Student: The target is the UPF0301 protein EFL95_06340 from Actinomycetes, or possibly one domain of it: MEPVAGSLLVAAPTLADPNFARTIVLLLDAGNDGALGVVLNRPTELAVSSVLEPWAEVVSGPDVLFQGGPVETDSALAVADVAESWAEGEEPVGWRRVFASTGLVDLDAPVELLAPAFSSLRIFAGYAGWSAGQLEDEIAEGAWYVVPAEAGDPFLDDPSGLWSTVLRRQGGQLAMLATMPAEPGLN

The binder is a nanobody with this starting sequence: EVQLVESGGGVVQPGGSLRLSCAASGFPVRIRSMHWVRQAPGKGPEWVSSIQGFDGDTLYADSVKGRFTISRDNSKNTLYLQMNSLRPEDTALYYCARTKYIPFEFGRDPSSFAYSSQGTLVTVSS

The two are predicted to dock like this:
């Protein structure tokens, strides 16, 4: 599968980089100029209320920031799922579709204007970025598997099982990878 | 570290042209809504133009529509403002800005922008 917006990058079991080991990355944009994504399964201990108070009652549980990646970790980025009625029509104000009913959120807009459209919301500190050709090279080297995202993937209350779940739902050889040890060098 | 560095300002006659550049580092410009803002002597900041992150949609203040063009070169991580048919009232300190967060936005309130630079002076006089 080619990496496009709405794809998941699944860290291969042998990927040891502490920023990405056992991660699932949702690609928000991908093209000839590079790619951008957020790590879905690394919640932090930093409460949303301590950083972005107006949004604290709107985020999906847990109400903490998630670590989206190593780039610009002092900046925030948000993803939201909208109700099916919005998905069939025009995009809500302050939301831009990435895939299906999931899209990017304008955190600078008034929360009360945007929140009625959202069924789920996750806020990330930082993001993952790839320069031109870099993601393609990493895929060719076997660092990432590319699979389709499903709408609920960014919004799990407990994402600790997401890596295994995404692999298992693919079936075949990818599902077999879900049983491999997390640490490099184990036999 | 995020840095924005403007260049390309100068003195031009009315009707002339300039191209401003904003070299960015520490983040990719293609994923951020980027803005040009100007401040004339003795006045508050005025939003001029924006280019939206990802799809690159553009927006212009009425005072510059048809004369100014915002663009970016993602391979050079650089934002541009092509200014044509310049008028004396375009005289200002010009600076580029990005929003605090990564979401797409056509912001028009300069107080919501994160500025990180000194700007580049444009003077339009005969």
């Amino acid at each position: 599968m080619e990496p496009v917006a709405g794809s998941l990058l699944v860290a291969a079991p042998t990927l040891a980089d502490p920023n990405f080991a056992r991660t699932i990355v949702l690609l928000l944009d991908a093209g000839n100029d590079g790619a951008l994504g957020v790590v879905l399964n690394r919640p932090t201990e930093l409460a949303v209320s301590s950083v972005l108070e107006p949004w604290a009652e709107v985020v999906s549980g847990p109400d903490v920031l998630f670590q989206g990646g190593p780039v610009e970790t002092d900046s925030a980025l948000a993803v939201a799922d909208v109700a099916e009625s919005w998905a069939e029509g025009e995009e809500p104000v302050g939301w831009r579709r990435v895939f299906a009913s999931t899209g990017l959120v304008d955190l600078d807009a008034p929360v009360e204007l945007l929140a009625p459209a959202f069924s789920s919301l996750r806020i990330f500190a930082g993001y993952a970025g790839w320069s031109a050709g870099q993601l393609e090279d990493e895929i060719a080297e076997g660092a990432w598997y590319v699979v389709p995202a499903e709408a609920g993937d960014p919004f799990l209350d407990d994402p600790s099982g997401l890596w295994s779940t995404v692999l298992r739902r693919q079936g075949g050889q990818l599902a077999m990878l879900a049983t491999m040890p997390a640490e490099p060098g184990l036999n | 570290e995020v840095q924005l560095v403007e260049s390309g300002g100068g003195v031009v006659q009315p009707g002339g042209s300039l191209r401003l550049s904003c070299a960015a580092s520490g983040f990719p410009v293609r994923i951020r809504s980027m803005h040009w803002v100007r401040q004339a002597p003795g006045k508050g900041p005025e939003w001029v133009s924006s280019i939206q992150g990802f799809d690159g949609d553009t927006l212009y203040a009425d005072s510059v529509k048809g004369r100014f063009t915002i663009s970016r070169d993602n391979s050079k991580n650089t934002l541009y403002l092509q200014m044509n048919s310049l008028r004396p009232e375009d005289t200002a300190l010009y600076y580029c800005a990005r929003t605090k967060y990564i979401p797409f936005e056509f912001g028009r309130d300069p107080s919501s922008f994160a500025y990180s630079s000194q700007g580049t002076l444009v003077t339009v006089s005969s």

What is the site like?

Tutor: Numbering each chain sequentially, without an antibody scheme, the target offers hydrophobic strand residues, including L28, L36, L77, W95 and L104. Its charged residues there include D29 and R96 on strands, and E72, D106 and D108 in loops. All structures and binding outcomes here are computed rather than measured. Each mutant is compared with the parent sequence, meaning the best design so far.

Student: How would you describe the impact of A114D on binding?

Tutor: Positive, most likely, so it enters the parent sequence. The starting binder cannot be placed on the target with confidence, and its new D114 makes no consistent contact, so the contacts leave this gain unexplained.

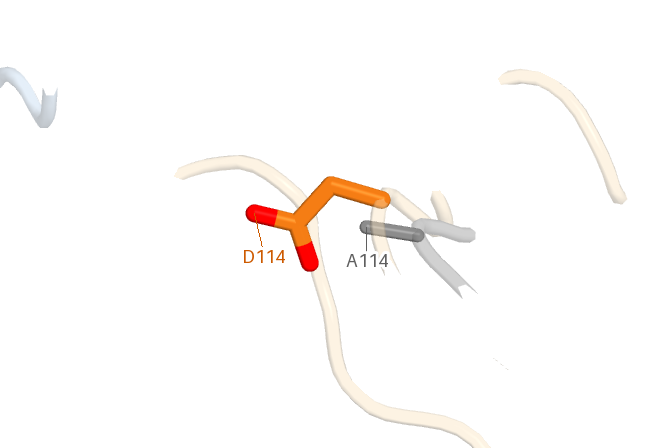
The binder's A114D edit, with the old side chain gray and the new one orange; target residues, blue in close-ups, are too distant to appear. Dashes in these pictures mark polar contacts in a single prediction; the discussion ignores those that don't recur across predictions.

Student: Were the binder to carry F104L, how would it fare?

Tutor: Likely worse than the parent sequence. The binder's F104 rests against the target's W95, R96 and L104, whereas leucine only grazes the target's D106. Leucine is also hydrophobic, but its shape seems to suit this patch poorly. F104 stays.

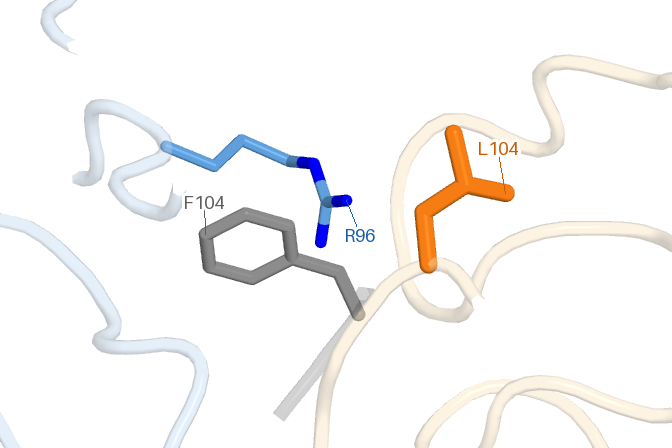
F104L beside target R96, with the old binder laid onto the new pose.

Student: If I31Y and E105S were made together, would you call the result a stronger or weaker binder?

Tutor: Much stronger, by prediction, and both carry forward. Binder I31 lies against target L36 and Y127; tyrosine keeps L36 and both packs against and hydrogen-bonds to target D29. Binder E105 puts a negative charge beside target D106, while serine hydrogen-bonds to target D106 and D108. Relieving repulsion and adding hydrogen bonds could each help, but neither edit can be credited alone.

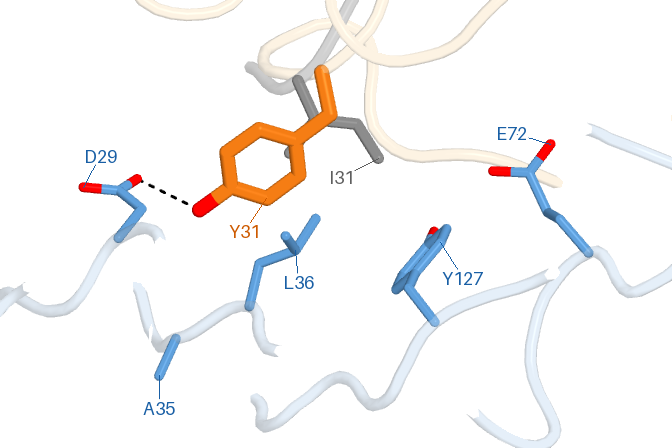
I31Y among target D29, A35, L36, E72 and Y127.

Student: Give me a call on G107S: keep, cut, or indifferent?

Tutor: Keep; predicted binding improves. Glycine hardly reaches the target's D108, while serine settles against it, as does the binder's S105. That closer fit apparently outweighs the loss of a hydrogen bond from binder S112 to the same aspartate.

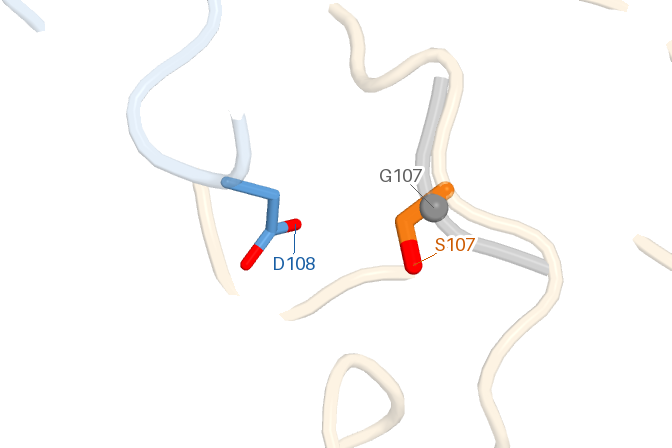
G107S next to target D108.

Student: What impact does F106R have on binding?

Tutor: Negligible, most likely, so F106 stays. The phenylalanine touches target G94, R96 and D106. Arginine instead meets target V93 and brings its positive charge near R96. Both hydrogen-bond to target D106 through their backbone, which may explain why such different side chains are tolerated.

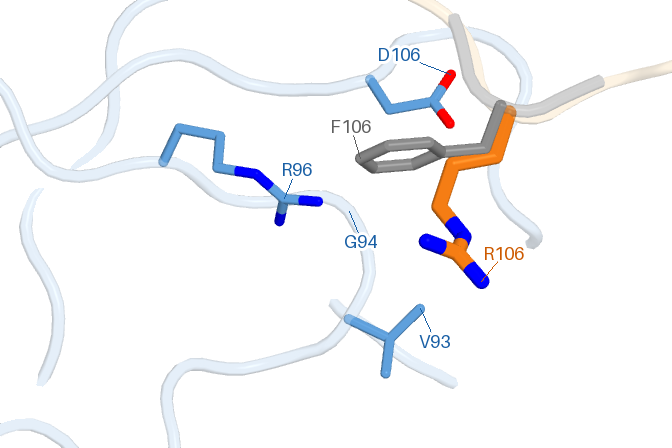
F106R with target V93, G94, R96 and D106.

Student: How would a mutant carrying Y31W and I102F fare?

Tutor: Likely worse than the parent sequence, so neither is kept. Tryptophan retains the hydrogen bond to target D29 and the contact with L36, but its other packing shifts from D29 to target G34 and A35. At binder position 102, phenylalanine preserves the backbone pairing with target A76 and packs there instead of on target S75. The extra bulk may fit less well, though either edit could be responsible.

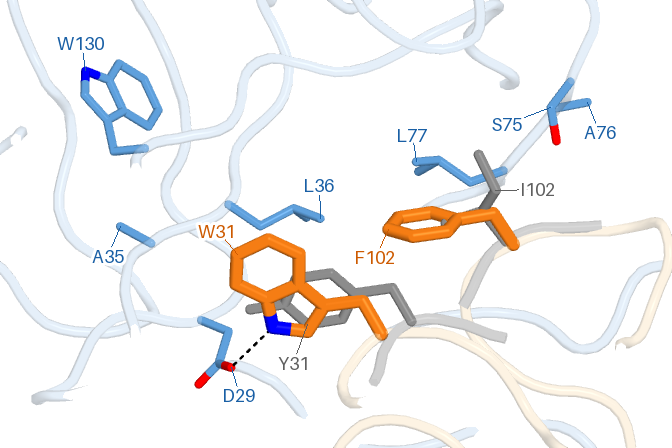
Y31W and I102F amid target D29, A35, L36, S75, A76, L77 and W130.

Student: Would R32Y make a stronger or weaker binder?

Tutor: Much weaker, the predictions say, and it is dropped. The binder's R32 forms a salt bridge with target E72 and a hydrogen bond to target S75. Tyrosine loses both and merely brushes the target's E72 and Y127. A neutral ring seems a poor substitute for a positive charge facing this acidic loop residue.

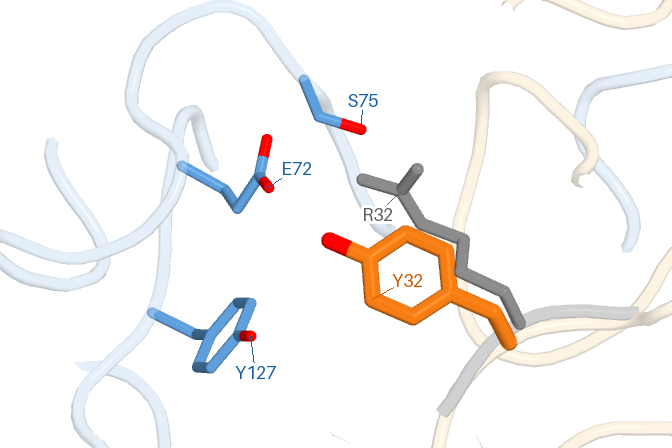
R32Y near target E72, S75 and Y127.

Student: Keep, cut, or indifferent on P103F?

Tutor: Indifferent; modelled binding is flat, and the parent sequence stands. Proline touches target L104, and phenylalanine also reaches target L28, L36 and L77. However, binder D57 loses its salt bridge to target R96, and binder S105 its hydrogen bond to target D106. The added hydrophobic packing may be cancelled by those losses.

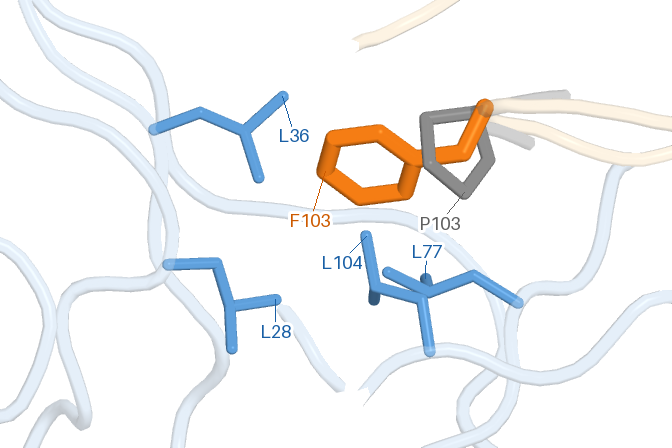
P103F with target L28, L36, L77 and L104.

Student: How would you describe the effect of D55E?

Tutor: Negligible, most likely, so D55 remains. Either acid forms a salt bridge with the target's R96, although glutamate gives up aspartate's packing against it. The charge appears to matter more here than the length of the side chain.

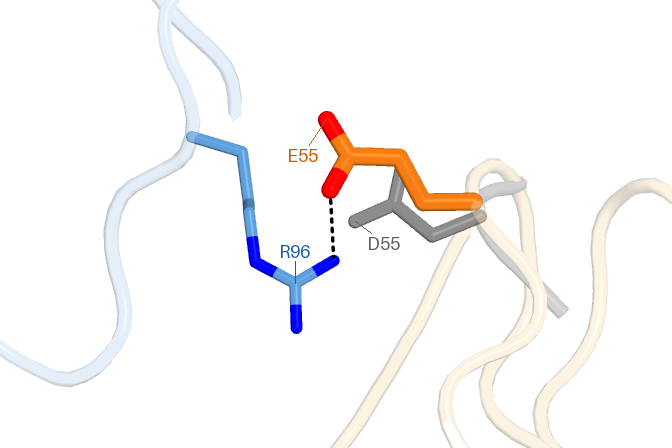
D55E beside target R96.

Student: Were the binder to carry P103G, how would it compare?

Tutor: Likely better than the parent sequence, which now takes this edit. Glycine gives up proline's contact with target L104 and has no stable partner itself. Elsewhere some contacts go, but binder F54 gains packing against target L36, and binder T99 and the K100 backbone gain hydrogen bonds to target D108 and S75, respectively. Glycine's backbone freedom may let its neighbours seat themselves better.

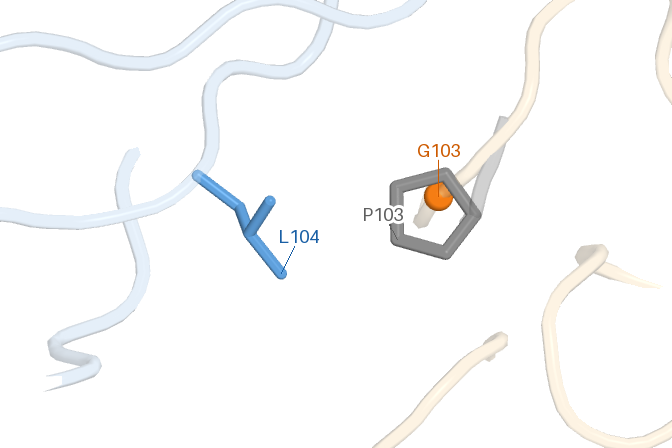
P103G next to target L104.

Student: With F104I, is the binder stronger or weaker?

Tutor: Neither; it is predicted to be comparable, and F104 stays. Isoleucine covers the target's W95, R96, L104, V105 and D106, missing only G94, which binder F106 picks up. So an aromatic ring seems optional. Given the leucine result, what probably counts is a hydrophobic shape that stays seated on this patch, though the two edits have different parent sequences.

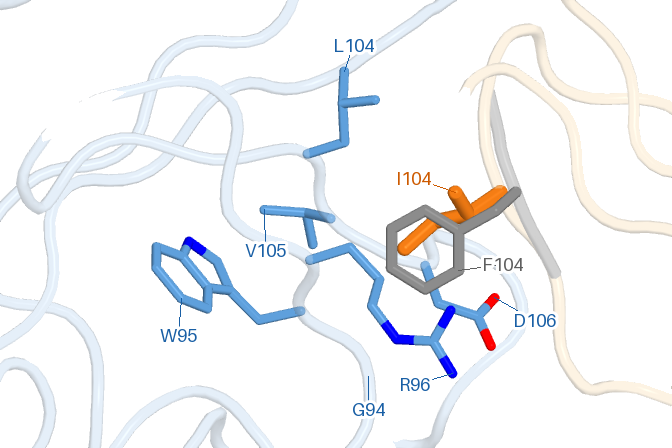
F104I with target G94, W95, R96, L104, V105 and D106.

Student: What is your call on R32Y in the present parent sequence?

Tutor: Cut; computed binding worsens. This time tyrosine does lie against target E72, but the salt bridge and the hydrogen bond to target S75 again disappear, and binder T99 loses its bond to target D108. Packing apparently cannot replace arginine's polar interactions.

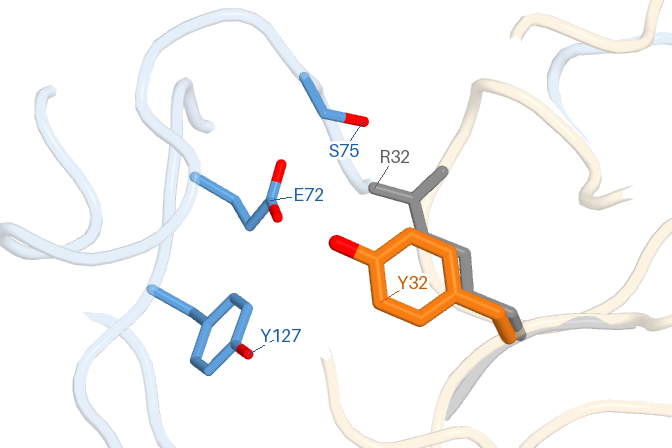
R32Y alongside target E72, S75 and Y127.

Student: What is the impact of S112R on binding?

Tutor: Negligible, most likely, so S112 is retained. Serine rests against the target's D108, while arginine forms a salt bridge with it and a hydrogen bond to its backbone. Binder S107 loses its contact with that aspartate, however, so arginine may simply be trading one interaction for another.

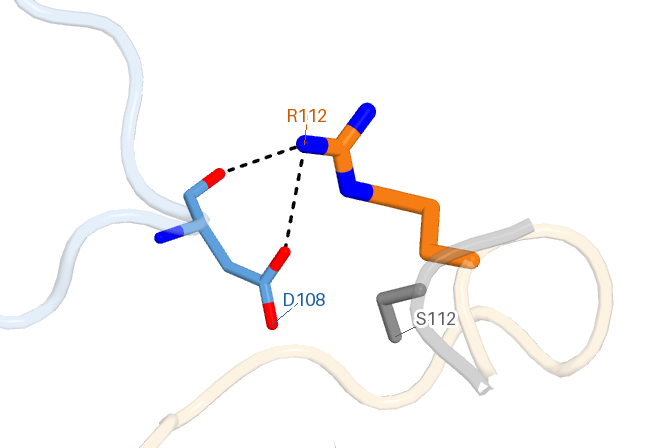
S112R beside target D108.

Student: How would the binder fare with Y101L?

Tutor: Likely worse than the parent sequence, which keeps Y101. Tyrosine spans the target's L52, L107 and D108. Leucine holds the latter two and touches target A76, but loses L52, and the hydrogen bond from binder T99 to target D108 also goes. The shorter side chain probably cannot bridge these loop residues.

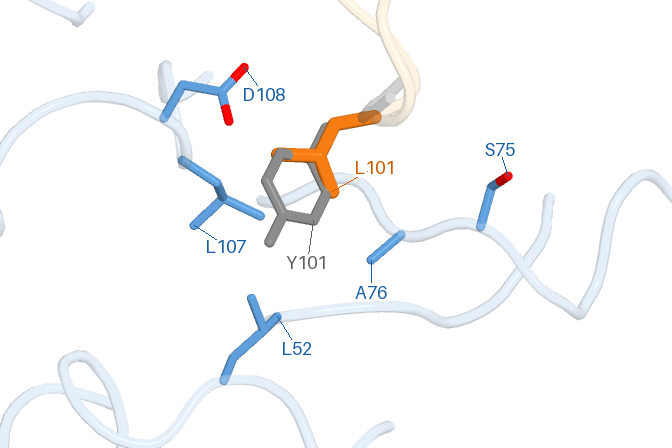
Y101L among target L52, S75, A76, L107 and D108.

Student: If F27Y were made, would you expect stronger or weaker binding?

Tutor: Neither; expected binding is much as before, and F27 stays. Phenylalanine only skims the target's E72, and tyrosine makes fuller contact without a hydrogen bond. This position seems peripheral to the interface.

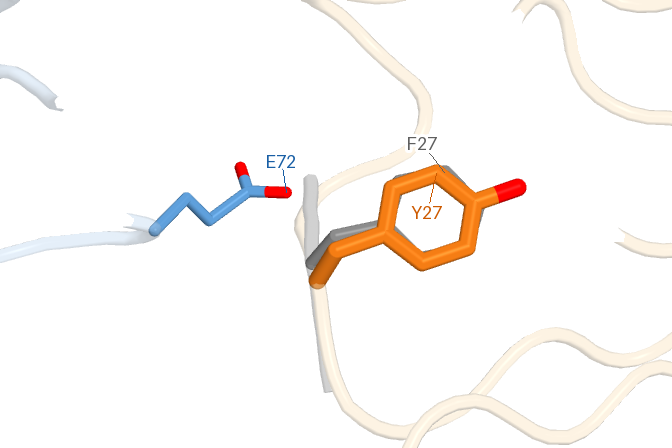
F27Y near target E72.

Student: Give me a call on Y101F.

Tutor: Indifferent; predicted binding is flat, so the parent sequence is unchanged. Phenylalanine preserves tyrosine's contacts with target L52, L107 and D108 and adds A76. Set beside the leucine mutant, this suggests that the ring's reach matters and the hydroxyl is dispensable.

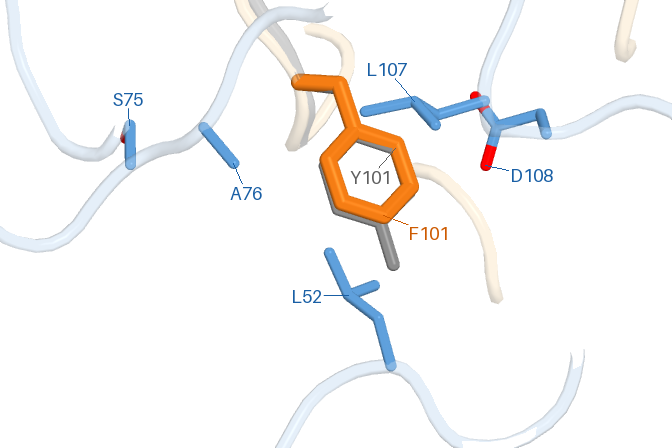
Y101F among target L52, S75, A76, L107 and D108.

Student: How would you describe the combined impact of Y31H and S105K?

Tutor: Strongly negative, most likely, and both are discarded. Histidine keeps tyrosine's contacts with target D29 and L36. Lysine replaces serine's hydrogen bond and packing at target D108 with a salt bridge, while binder S107 loses contact there. The long lysine may crowd the binder's loop, but the contacts do not readily explain so large a drop, and the edits cannot be separated.

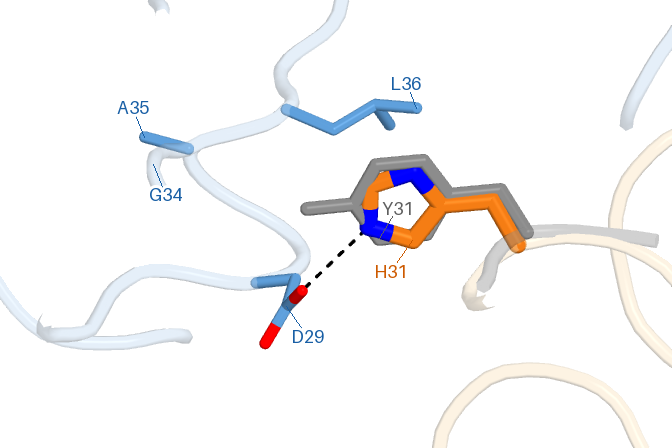
Y31H with target D29, G34, A35 and L36.

Student: Were the binder to carry F54W and S105Y, how would it fare?

Tutor: Likely far worse than the parent sequence, so neither carries forward. Binder F54 sits against target L28, D29, L36 and L104; tryptophan exchanges L36 for target R96. Tyrosine at binder position 105 touches more of the target but lacks serine's hydrogen bond to D108. The salt bridge from binder D57 and the hydrogen bonds from binder T99 and K100 vanish too. Either larger ring might be displacing those polar contacts.

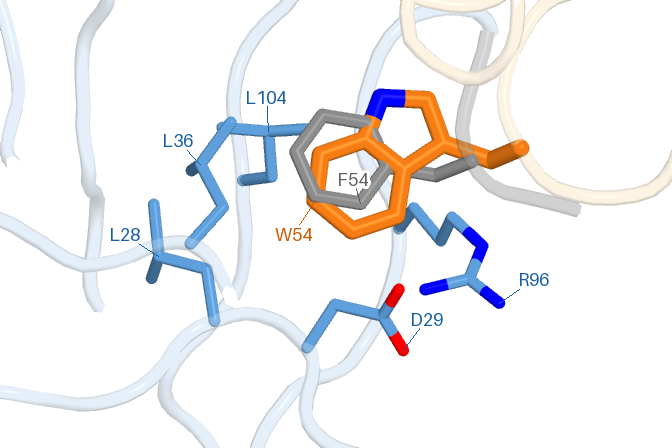
F54W amid target L28, D29, L36, R96 and L104.

Student: Which design ranks best overall?

Tutor: The one carrying I31Y, P103G, E105S, G107S and A114D: EVQLVESGGGVVQPGGSLRLSCAASGFPVRYRSMHWVRQAPGKGPEWVSSIQGFDGDTLYADSVKGRFTISRDNSKNTLYLQMNSLRPEDTALYYCARTKYIGFSFSRDPSSFDYSSQGTLVTVSS

It is predicted to bind far better than the starting sequence, and its interface is modelled with confidence.

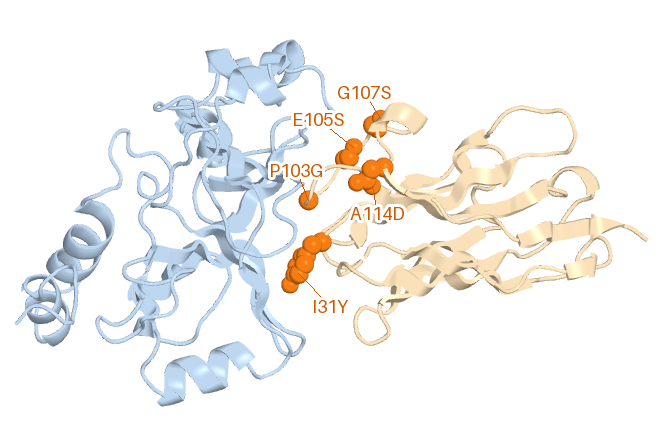
The whole final complex, with the target pale blue, the binder pale orange and the side chains that differ from the start as orange spheres.

Student: What does this target want from a binder?

Tutor: The predictions favor well-fitted hydrophobic packing supported by complementary charges. For packing, they favor an aromatic ring at binder position 101 reaching target L52, and phenylalanine or isoleucine at 104 against target W95, R96 and L104. The binder's Y31 and F54 cover target D29 and L36, while its I102 pairs backbones with target A76.

For charge, they favor arginine at binder position 32, facing target E72. The modelled interface also has salt bridges from binder R30 to target D29, binder R98 to target E72, and binder D55 and D57 to target R96. In the binder's long loop, they favor glycine at 103 and serines at 105 and 107, beside target D108. Aspartate at binder position 114 is favored without an evident contact.

They disfavor tyrosine at binder position 32, leucine at 101 or 104, and the paired edits that enlarge 31 and 102 or put a bulky residue at 105. An extra contact or salt bridge tends to bring no predicted benefit when it costs an existing one.